# Designing a minibinder against FabZ

How does a small helical protein grip a stretch of exposed β-strands on which oily side chains lie among charged ones? Covering aromatic and aliphatic groups releases water and favors association, but covering a charge is costly unless a new partner replaces that water. This is the problem posed by our site on FabZ, the 3-hydroxyacyl-[acyl-carrier-protein] dehydratase from Burkholderiales.

The target sequence is: MNTVTQQEIDVAGICRRLPHRYPFLMIDRVLRHGDGEAVAVKSVSANEWYFQGHFPGHPVLPGVLIGEAMAQTSAFVGDDAGDGMGRAYLVSIHLQLKAPVVPGDQLELSARCIKRFGAMMRISARAEVRGEVVATADLTVASEPA

The starting binder, 77 residues in three helices, is: SPNQERFRRQAQRQMERIRQEVEREGRITPSVRRQIQQGLDHFTDDVPDPEFRALKRELRKQLKRLLKELKEMTGEN

A model of the two together, with the target as the first chain:
């Protein structure tokens, strides 16, 4: 039986699975994970470093960082890969940006493995703010053993 | 590209694992059949990049050849 785990993963748990650290760790918490899907959240704070340059007087979350957050979320679609094992490589990403994301927004990121062959996955990903889709992406990722 | 070469290597590594599993089991197990179908589906993705598309086509052919070899090795249809 079984399926998506409803156990949330906090930042400490995320850091055991992902090598990313401040300032490039994008996701704050994983809400659901496993069985080919994952959902994570990111709070978009006015204090984040990239708003100084993107854009002065007009802060907007860079779309490529939404894509990066989707890629980090996709690391949790597997049931258990073993903490800290192997390196994942993004082979391709096709990102569509649908609406701006601004300080004060909370980004909900979902990823679902739609195709898999061994350590290679194709991921369908989505980012939402207050239930509205702000970005979608199609990712191909591959991993290598540690 | 280097990441496409990593993709090629991982695909070929998985095909070798499949071959080794069939050699050990003496038959094409349901798990192996599922893995091969997943690979065929994965390698038929339509992607915009022509080089990646060509790579996927080549890997799909390799996987089909592997299946044919496994059927001959085990006597299965």
């Amino acid at each position: 039986m079984n399926t998506v785990t409803q156990q949330e993963i906090d930042v400490a748990g995320i850091c055991r699975r992902l090598p990313h650290r401040y300032p490039f760790l994008m996701i704050d918490r994983v809400l659901r994970h496993g069985d080919g899907e994952a959902v994570a959240v990111k709070s978009v704070s006015a204090n984040e470093w990239y708003f100084q340059g993107h854009f002065p007087g007009h802060p907007v979350l860079p779309g490529v960082l939404i894509g990066e957050a989707m890629a980090q979320t996709s690391a949790f679609v597997g049931d258990d890969a073993g903490d800290g094992m192997g390196r994942a490589y993004l082979v391709s990403i096709h990102l569509q940006l649908k609406a701006p994301v601004v300080p004060g927004d909370q980004l909900e990121l979902s990823a679902r493995c739609i195709k898999r062959f061994g350590a290679m996955m194709r991921i369908s990903a989505r980012a939402e703010v207050r239930g509205e889709v702000v970005a979608t992406a199609d990712l191909t990722v591959a991993s290598e053993p540690a | 590209s280097p990441n496409q070469e990593r993709f090629r290597r991982q695909a070929q590594r998985q095909m070798e694992r499949i071959r080794q599993e069939v050699e050990r089991e003496g038959r094409i197990t349901p798990s192996v059949r599922r893995q091969i179908q997943q690979g065929l589906d994965h390698f038929t993705d339509d992607v915009p990049d022509p080089e990646f598309r060509a790579l996927k086509r080549e890997l799909r052919k390799q996987l089909k050849r592997l299946l044919k070899e496994l059927k001959e090795m085990t006597g299965e249809n």

The target offers Tyr89, Val91, Phe117 and Met120 alongside the charged Lys115, Arg122 and Glu144. Residues numbered above 77 always belong to the target, and all others named here to the binder. Each variant is compared with the parent sequence, meaning the best design so far. Every gain, loss or lack of change, like every structure, is estimated by computation rather than measured.

1. What happens if the binder takes on more aromatic bulk in helices 1 and 2, through F7Y+Q38Y+G39F+F43W? Predicted binding is much weaker, and no reliable complex emerges. In the parent sequence, Phe7 rests on the target's Val91, Met120 and Thr140, and Phe43 on Phe117 and Met120, while Gln38 and Gly39 only graze the surface. Larger rings may overcrowd this region, although no single substitution can be blamed.

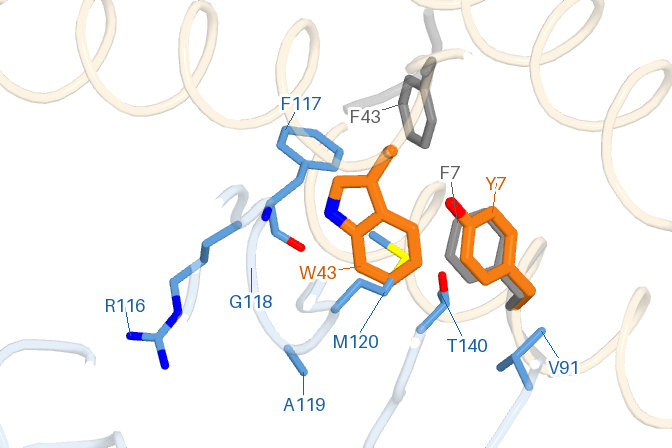
F7Y and F43W, laid onto the parent's pose near target Val91, Phe117 and Met120, with old side chains gray, new ones orange and target residues blue. Each close-up shows one of several predicted models, with close polar atoms joined by dashes; a bond that most other predictions lack is treated as absent in the text.

2. How does R6Y+Q14K+F43K+P48F fare, spread over the first two helices and the following loop? It is predicted to be severely damaging, and the binder cannot be placed with confidence. Arg6 can no longer offer its salt bridge to the target's Glu144, and the side chains that meet Phe117 (Gln14 and Phe43) and His94 (Pro48) all change. Putting lysine's charge against a nonpolar patch is one plausible cause.

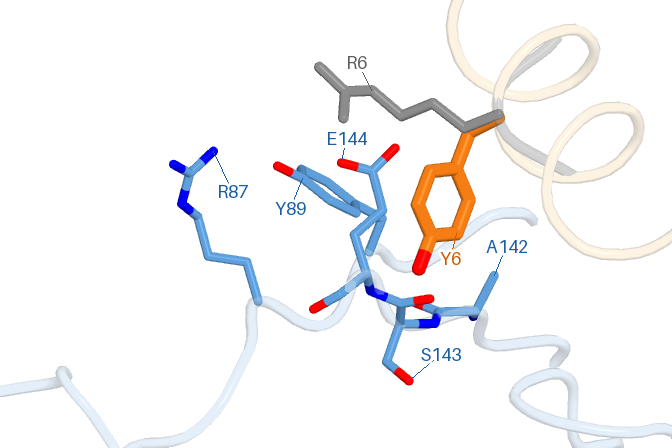
R6Y, superimposed on the parent's pose, with target Tyr89 and Glu144.

3. And G39L alone, in helix 2? This is computed to be highly unfavorable, leaving the binding mode unresolved. Gly39 only brushes the target's Arg116 and Phe117, but light contact need not mean spare room. Having no side chain, glycine probably lets the helix approach more closely than leucine can.

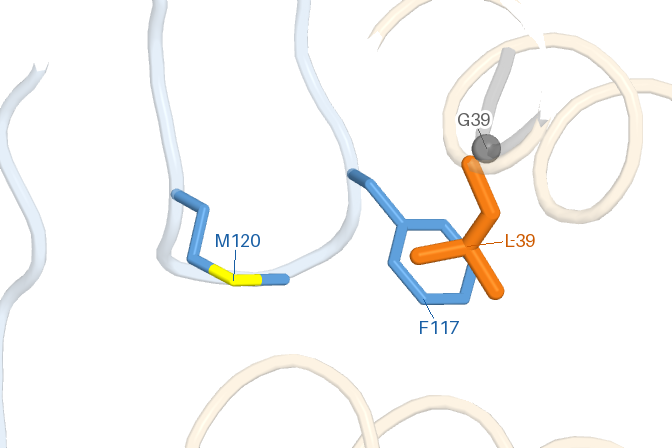
G39L, overlaid on the parent's pose beside target Phe117 and Met120.

4. What comes of exchanging one ring for another in helix 2, with H42F? The modelled interaction gets much stronger. His42 lies against the target's Phe117, Met120, Met121 and Arg122; Phe42 keeps these neighbors and also reaches Lys115 and Arg116. Lysine and arginine have hydrocarbon stems beneath their charged tips, and a phenyl ring can plausibly settle among them without the cost of burying histidine's polar nitrogens. This variant becomes the parent sequence.

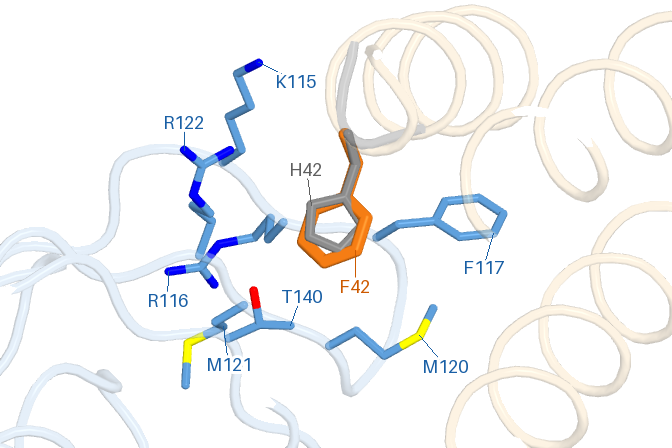
H42F among target Lys115, Arg116, Phe117, Met120 and Arg122.

5. What should we expect from F7M+Q14M+G39A+F43D, in helices 1 and 2? The set is predicted to be strongly deleterious, with no dependable docked structure. It removes the ring of Phe7 from the target's Val91 and Met120, replaces Gln14 beside Phe117, and puts a carboxylate where Phe43 meets that same residue. It also adds a side chain at position 39, so several explanations compete.

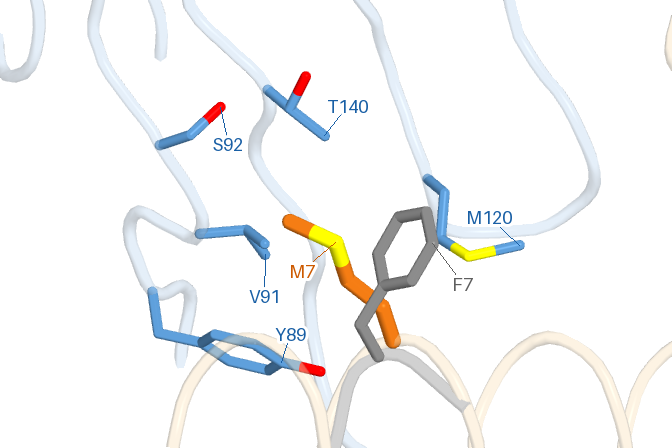
F7M, placed on the parent's pose near target Val91, Met120 and Thr140.

6. Does it matter if helix 1 carries the smaller, more polar side chain of I18T? Yes, predicted binding is weaker. Ile18 leans on the target's Phe117, whereas Thr18 makes no lasting contact. Both residues are β-branched, so the loss likely reflects threonine's shorter reach and reduced hydrocarbon surface.

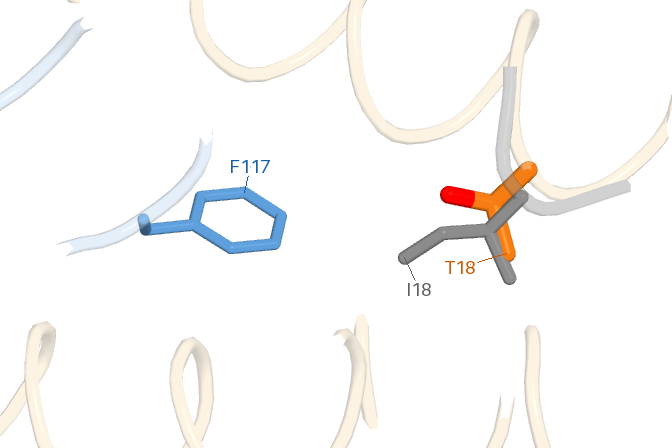
I18T beside target Phe117.

7. What about A11V in helix 1 with three substitutions in helix 2, giving A11V+Q35W+D41W+F42I? The modelled interaction gets far weaker, and the binder's position becomes uncertain. In the parent sequence, small Ala11 sits against the target's Met120, Gln35 skims Phe117, and the backbone of Asp41 hydrogen-bonds to Lys115. Added bulk at these positions, removal of the Phe42 ring, or both could spoil the fit.

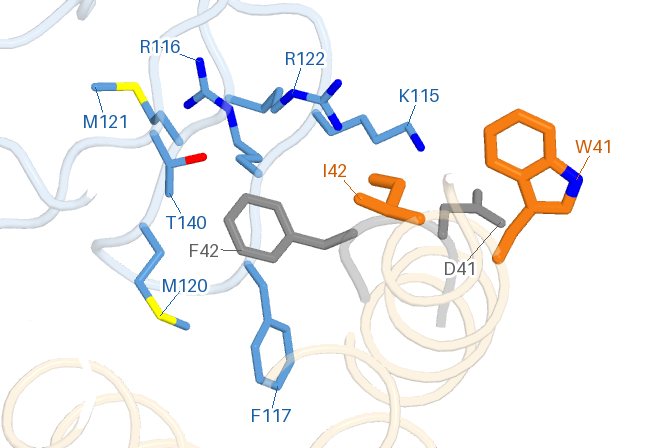
F42I and D41W, laid onto the parent's pose by target Lys115, Phe117 and Arg122.

8. How does the binder respond to N3Y+F42M, at the start of helix 1 and in helix 2? The pair is predicted to be neutral, and is not carried forward. Tyr3, like Asn3, makes only glancing contact near the target's Leu90. Met42 retains the neighbors of Phe42 except Arg122, which suggests that a flexible nonpolar chain can fill much the same space as the ring.

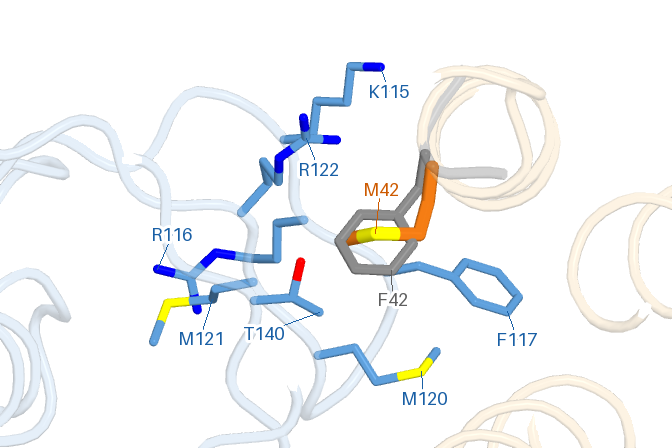
F42M with target Lys115, Phe117, Met120 and Arg122.

9. Suppose position 42 takes leucine, alongside substitutions in helix 1 and the loop, as R9D+Q14M+F42L+V47I? The result is computed to be very unfavorable. Leu42 still touches the target's Lys115, Phe117 and Met120, but gives up Arg116, Met121 and Arg122. Met14 loses Gly118, Asp9 lacks the faint contact of Arg9 with Glu144, and the unchanged Met15 comes off Phe117. Ile47 does settle against Arg122, apparently too little to compensate. Leucine's branched shape may fit poorly, but this variant does not isolate it.

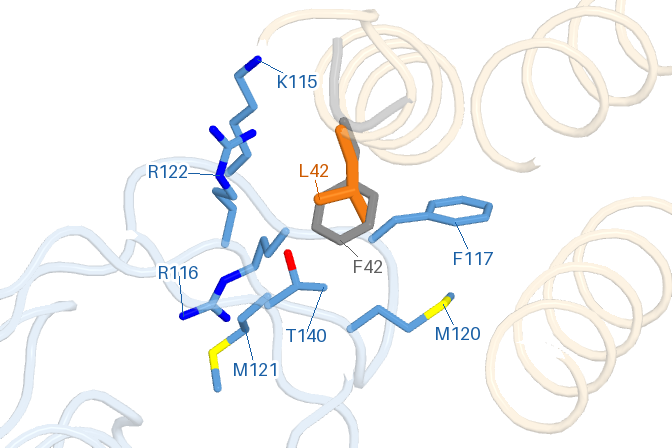
F42L amid target Lys115, Phe117, Met120 and Arg122.

10. What follows from Q10L+D45P, one in helix 1 and one in the loop after helix 2? The combination is predicted to be beneficial, and both substitutions enter the parent sequence. Leu10 stays against the target's Met120 while giving up the hydrogen bond from Gln10 to the backbone of Ser143. Neither Asp45 nor Pro45 holds a steady contact. Leucine may be a better match for methionine, and proline may stiffen the loop, but their contributions cannot be separated.

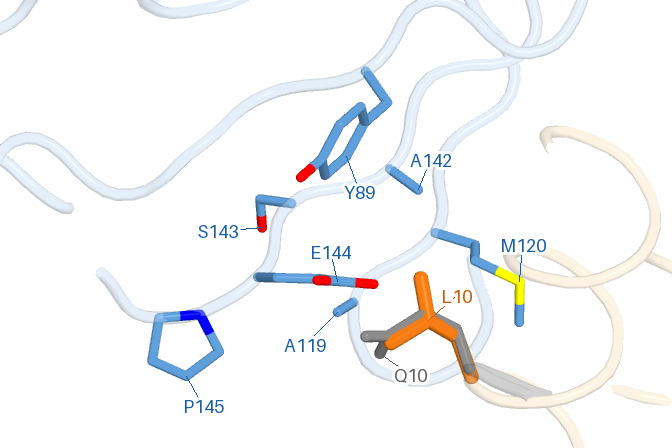
Q10L near target Met120, Ala142, Ser143 and Glu144.

11. What difference does one hydroxyl make, with F42Y in helix 2? Predicted binding is far weaker. Tyr42 touches the same target residues as Phe42, so the contacts alone do not explain the result. A reasonable inference is that the hydroxyl is crowded, or is stripped of water without finding a hydrogen-bond partner.

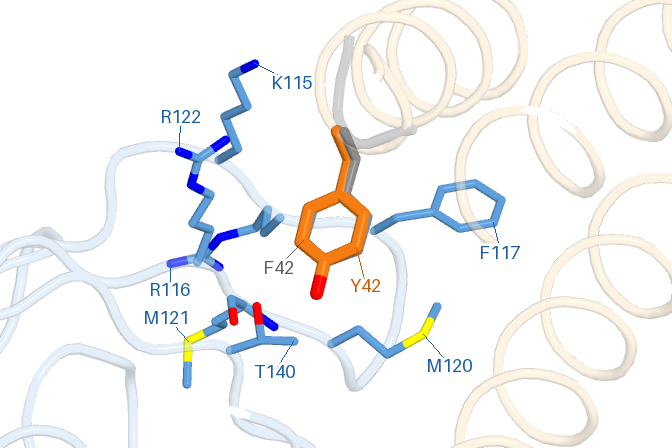
F42Y among target Lys115, Phe117, Met120, Met121 and Arg122.

12. Does removing a charge from helix 3, through K71I, change anything? It is predicted to be neutral, so the parent sequence keeps Lys71. Neither side chain engages the target consistently, and the added hydrocarbon presumably has nothing there to cover.

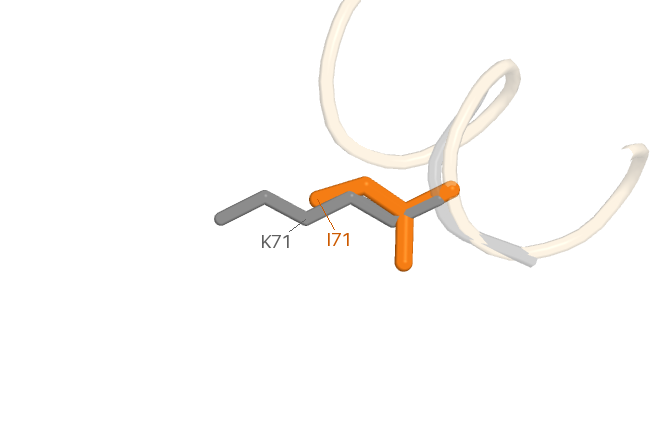
K71I, with no target residue near enough to draw.

13. What of two conservative substitutions in helices 1 and 3, R6K+F52L? They are predicted to be tolerated, without a gain that would change the parent sequence. Lys6 stays on the target's Tyr89 but lacks the salt bridge from Arg6 to Glu144. Phe52 lightly touches Val91, Ser92 and Thr140, and Leu52 only Ser92. The salt bridge may be worth little, as is common for ion pairs exposed to water.

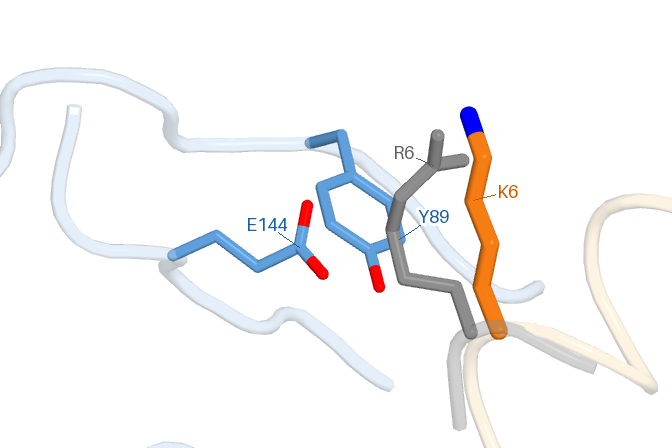
R6K beside target Tyr89 and Glu144.

14. Where does R13H+D41F+F42R+F52M lead, with all three helices altered? It is predicted to be highly deleterious, and yields no trustworthy complex. Arg13 and Phe52 make only marginal contacts in the parent sequence, but Asp41 forms a salt bridge with the target's Lys115. Removing that negative charge while placing Arg42 near Lys115 and Arg122 could turn attraction into repulsion.

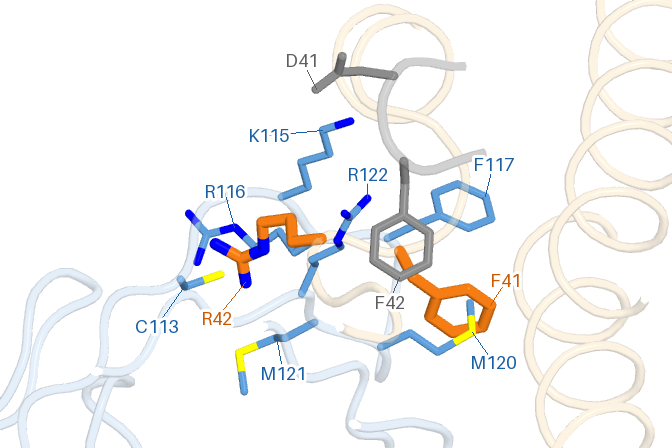
F42R and D41F, overlaid on the parent's pose near target Lys115, Arg116 and Arg122.

15. How does a small polar side chain do in helix 1, with A11S? Predicted binding is essentially unchanged, and Ala11 stays. Either residue just grazes the target's Phe117 and Met120. Elsewhere, Asn3 gains contact with Val91 and a hydrogen bond to its backbone, and Arg9 pairs with Glu144, while Phe7 loses Val91. These shifts may offset one another.

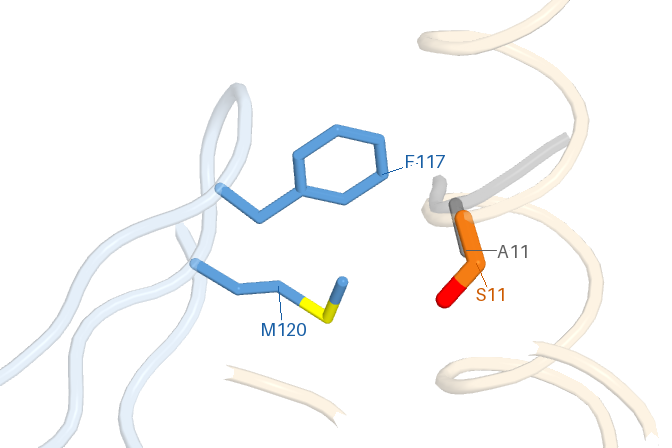
A11S next to target Phe117 and Met120.

16. What if helix 3 alone is reworked, by F52L+K56L+L59G+K68R? This is computed to be favorable, and the whole set joins the parent sequence. Leu52 now sits against the target's Ser92 and Thr140, which Phe52 only skimmed. Lys56 held a positive charge close to Arg122, whereas the uncharged Leu56 touches it lightly, and the backbones of Phe42 and Thr44 gain hydrogen bonds to that arginine. Positions 59 and 68 remain off the interface. Relief of repulsion is an appealing explanation, especially as F52L brought no gain alongside R6K, but K56L is not tested alone.

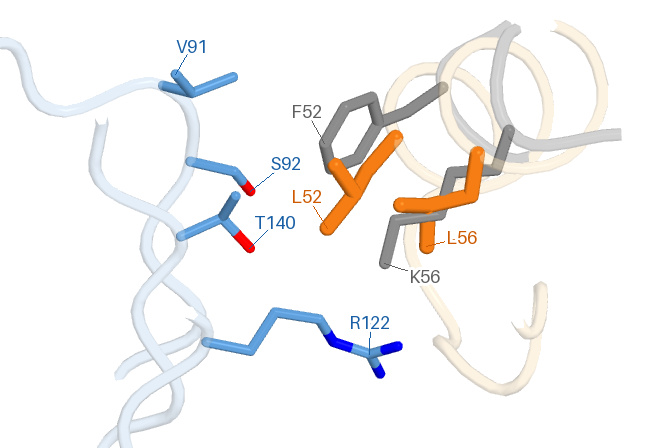
F52L and K56L with target Val91, Ser92, Arg122 and Thr140.

17. What is the effect of adding a charge farther along helix 3, with L67R? The modelled interaction stays about the same, and Leu67 is retained. Neither residue has a persistent target contact, so this charge probably lies too far from the basic patch to matter.

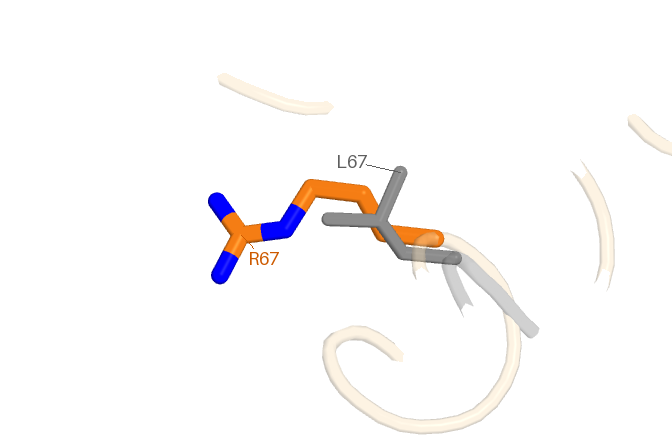
L67R, with no target residue within drawing distance.

18. How about making the loop and helix 3 more negative, through T44E+K61A? The variant is predicted to be neutral and is set aside. Glu44 makes the same hydrogen bond to the target's Arg122 as Thr44, through its backbone, which may be why the side chain matters little. No salt bridge appears there, and position 61 has no stable contact before or after.

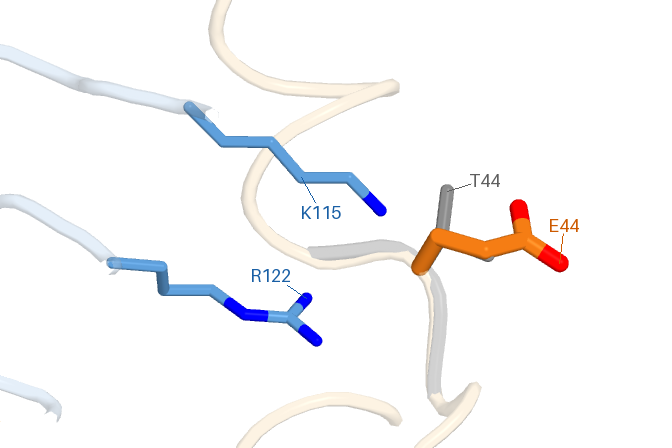
T44E near target Lys115 and Arg122.

19. What results from Q14N+V47Q, which shortens an amide in helix 1 and introduces one in the loop? The pair is predicted to be damaging, so the parent sequence stands. Gln14 lies across the target's Phe117 and Gly118; Asn14 keeps Phe117 and hydrogen-bonds to its backbone, but loses Gly118. Gln47 presses on Arg122, which Val47 only brushed. The new contacts perhaps fail to repay the lost reach at position 14 or the cost of partly burying an amide.

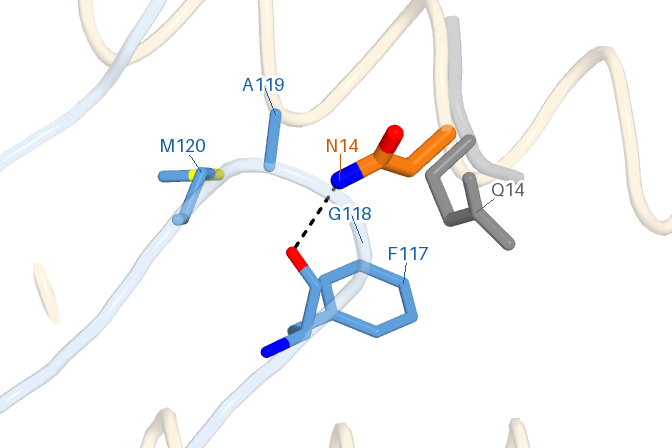
Q14N beside target Phe117 and Gly118.

The best design overall is variant 16, which carries Q10L+H42F+D45P+F52L+K56L+L59G+K68R relative to the start. Its predicted binding is much stronger than that of the starting binder, and its interface is modelled with confidence.

Its sequence is: SPNQERFRRLAQRQMERIRQEVEREGRITPSVRRQIQQGLDFFTPDVPDPELRALLREGRKQLKRLLRELKEMTGEN

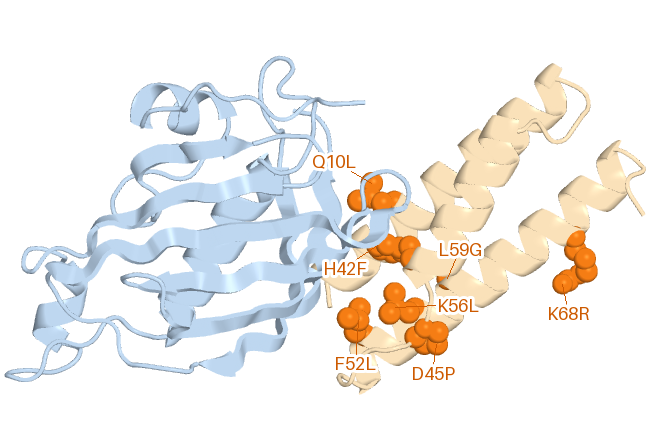
The final complex, with the target pale blue, the binder pale orange and the side chains that differ from the start as orange spheres.

What, then, does this target want from a binder? Above all, the predictions favor close nonpolar cover around its Phe117 and Met120. Binder position 42 is central, and phenylalanine there is predicted to be far more advantageous than histidine or tyrosine. Methionine appears tolerated, while leucine, isoleucine and arginine occur only in unfavorable combinations. Gln14, Met15, Ile18 and Phe43 surround the target's Phe117, with isoleucine preferred to threonine at position 18. Phe7, Leu10 and a small residue at position 11 cover Met120, and Leu52 meets Ser92 and Thr140.

Around this core, the predictions favor accommodating the target's positive charges. The binder's backbone hydrogen-bonds to Lys115 at Asp41 and to Arg122 at Phe42 and Thr44, Asp46 forms salt bridges with both, and position 56 is uncharged. At the rim, Asn3 bonds to the backbone of the target's Leu90, Arg6 meets Tyr89 and Glu144, and Pro48 rests on His94, although positions 3 and 6 seem forgiving. The computed outcomes argue against replacing Gly39, putting polar groups at position 42 or trimming the hydrocarbon around Phe117, and, less certainly, against a charge at position 43 or a positive side chain close to Arg122.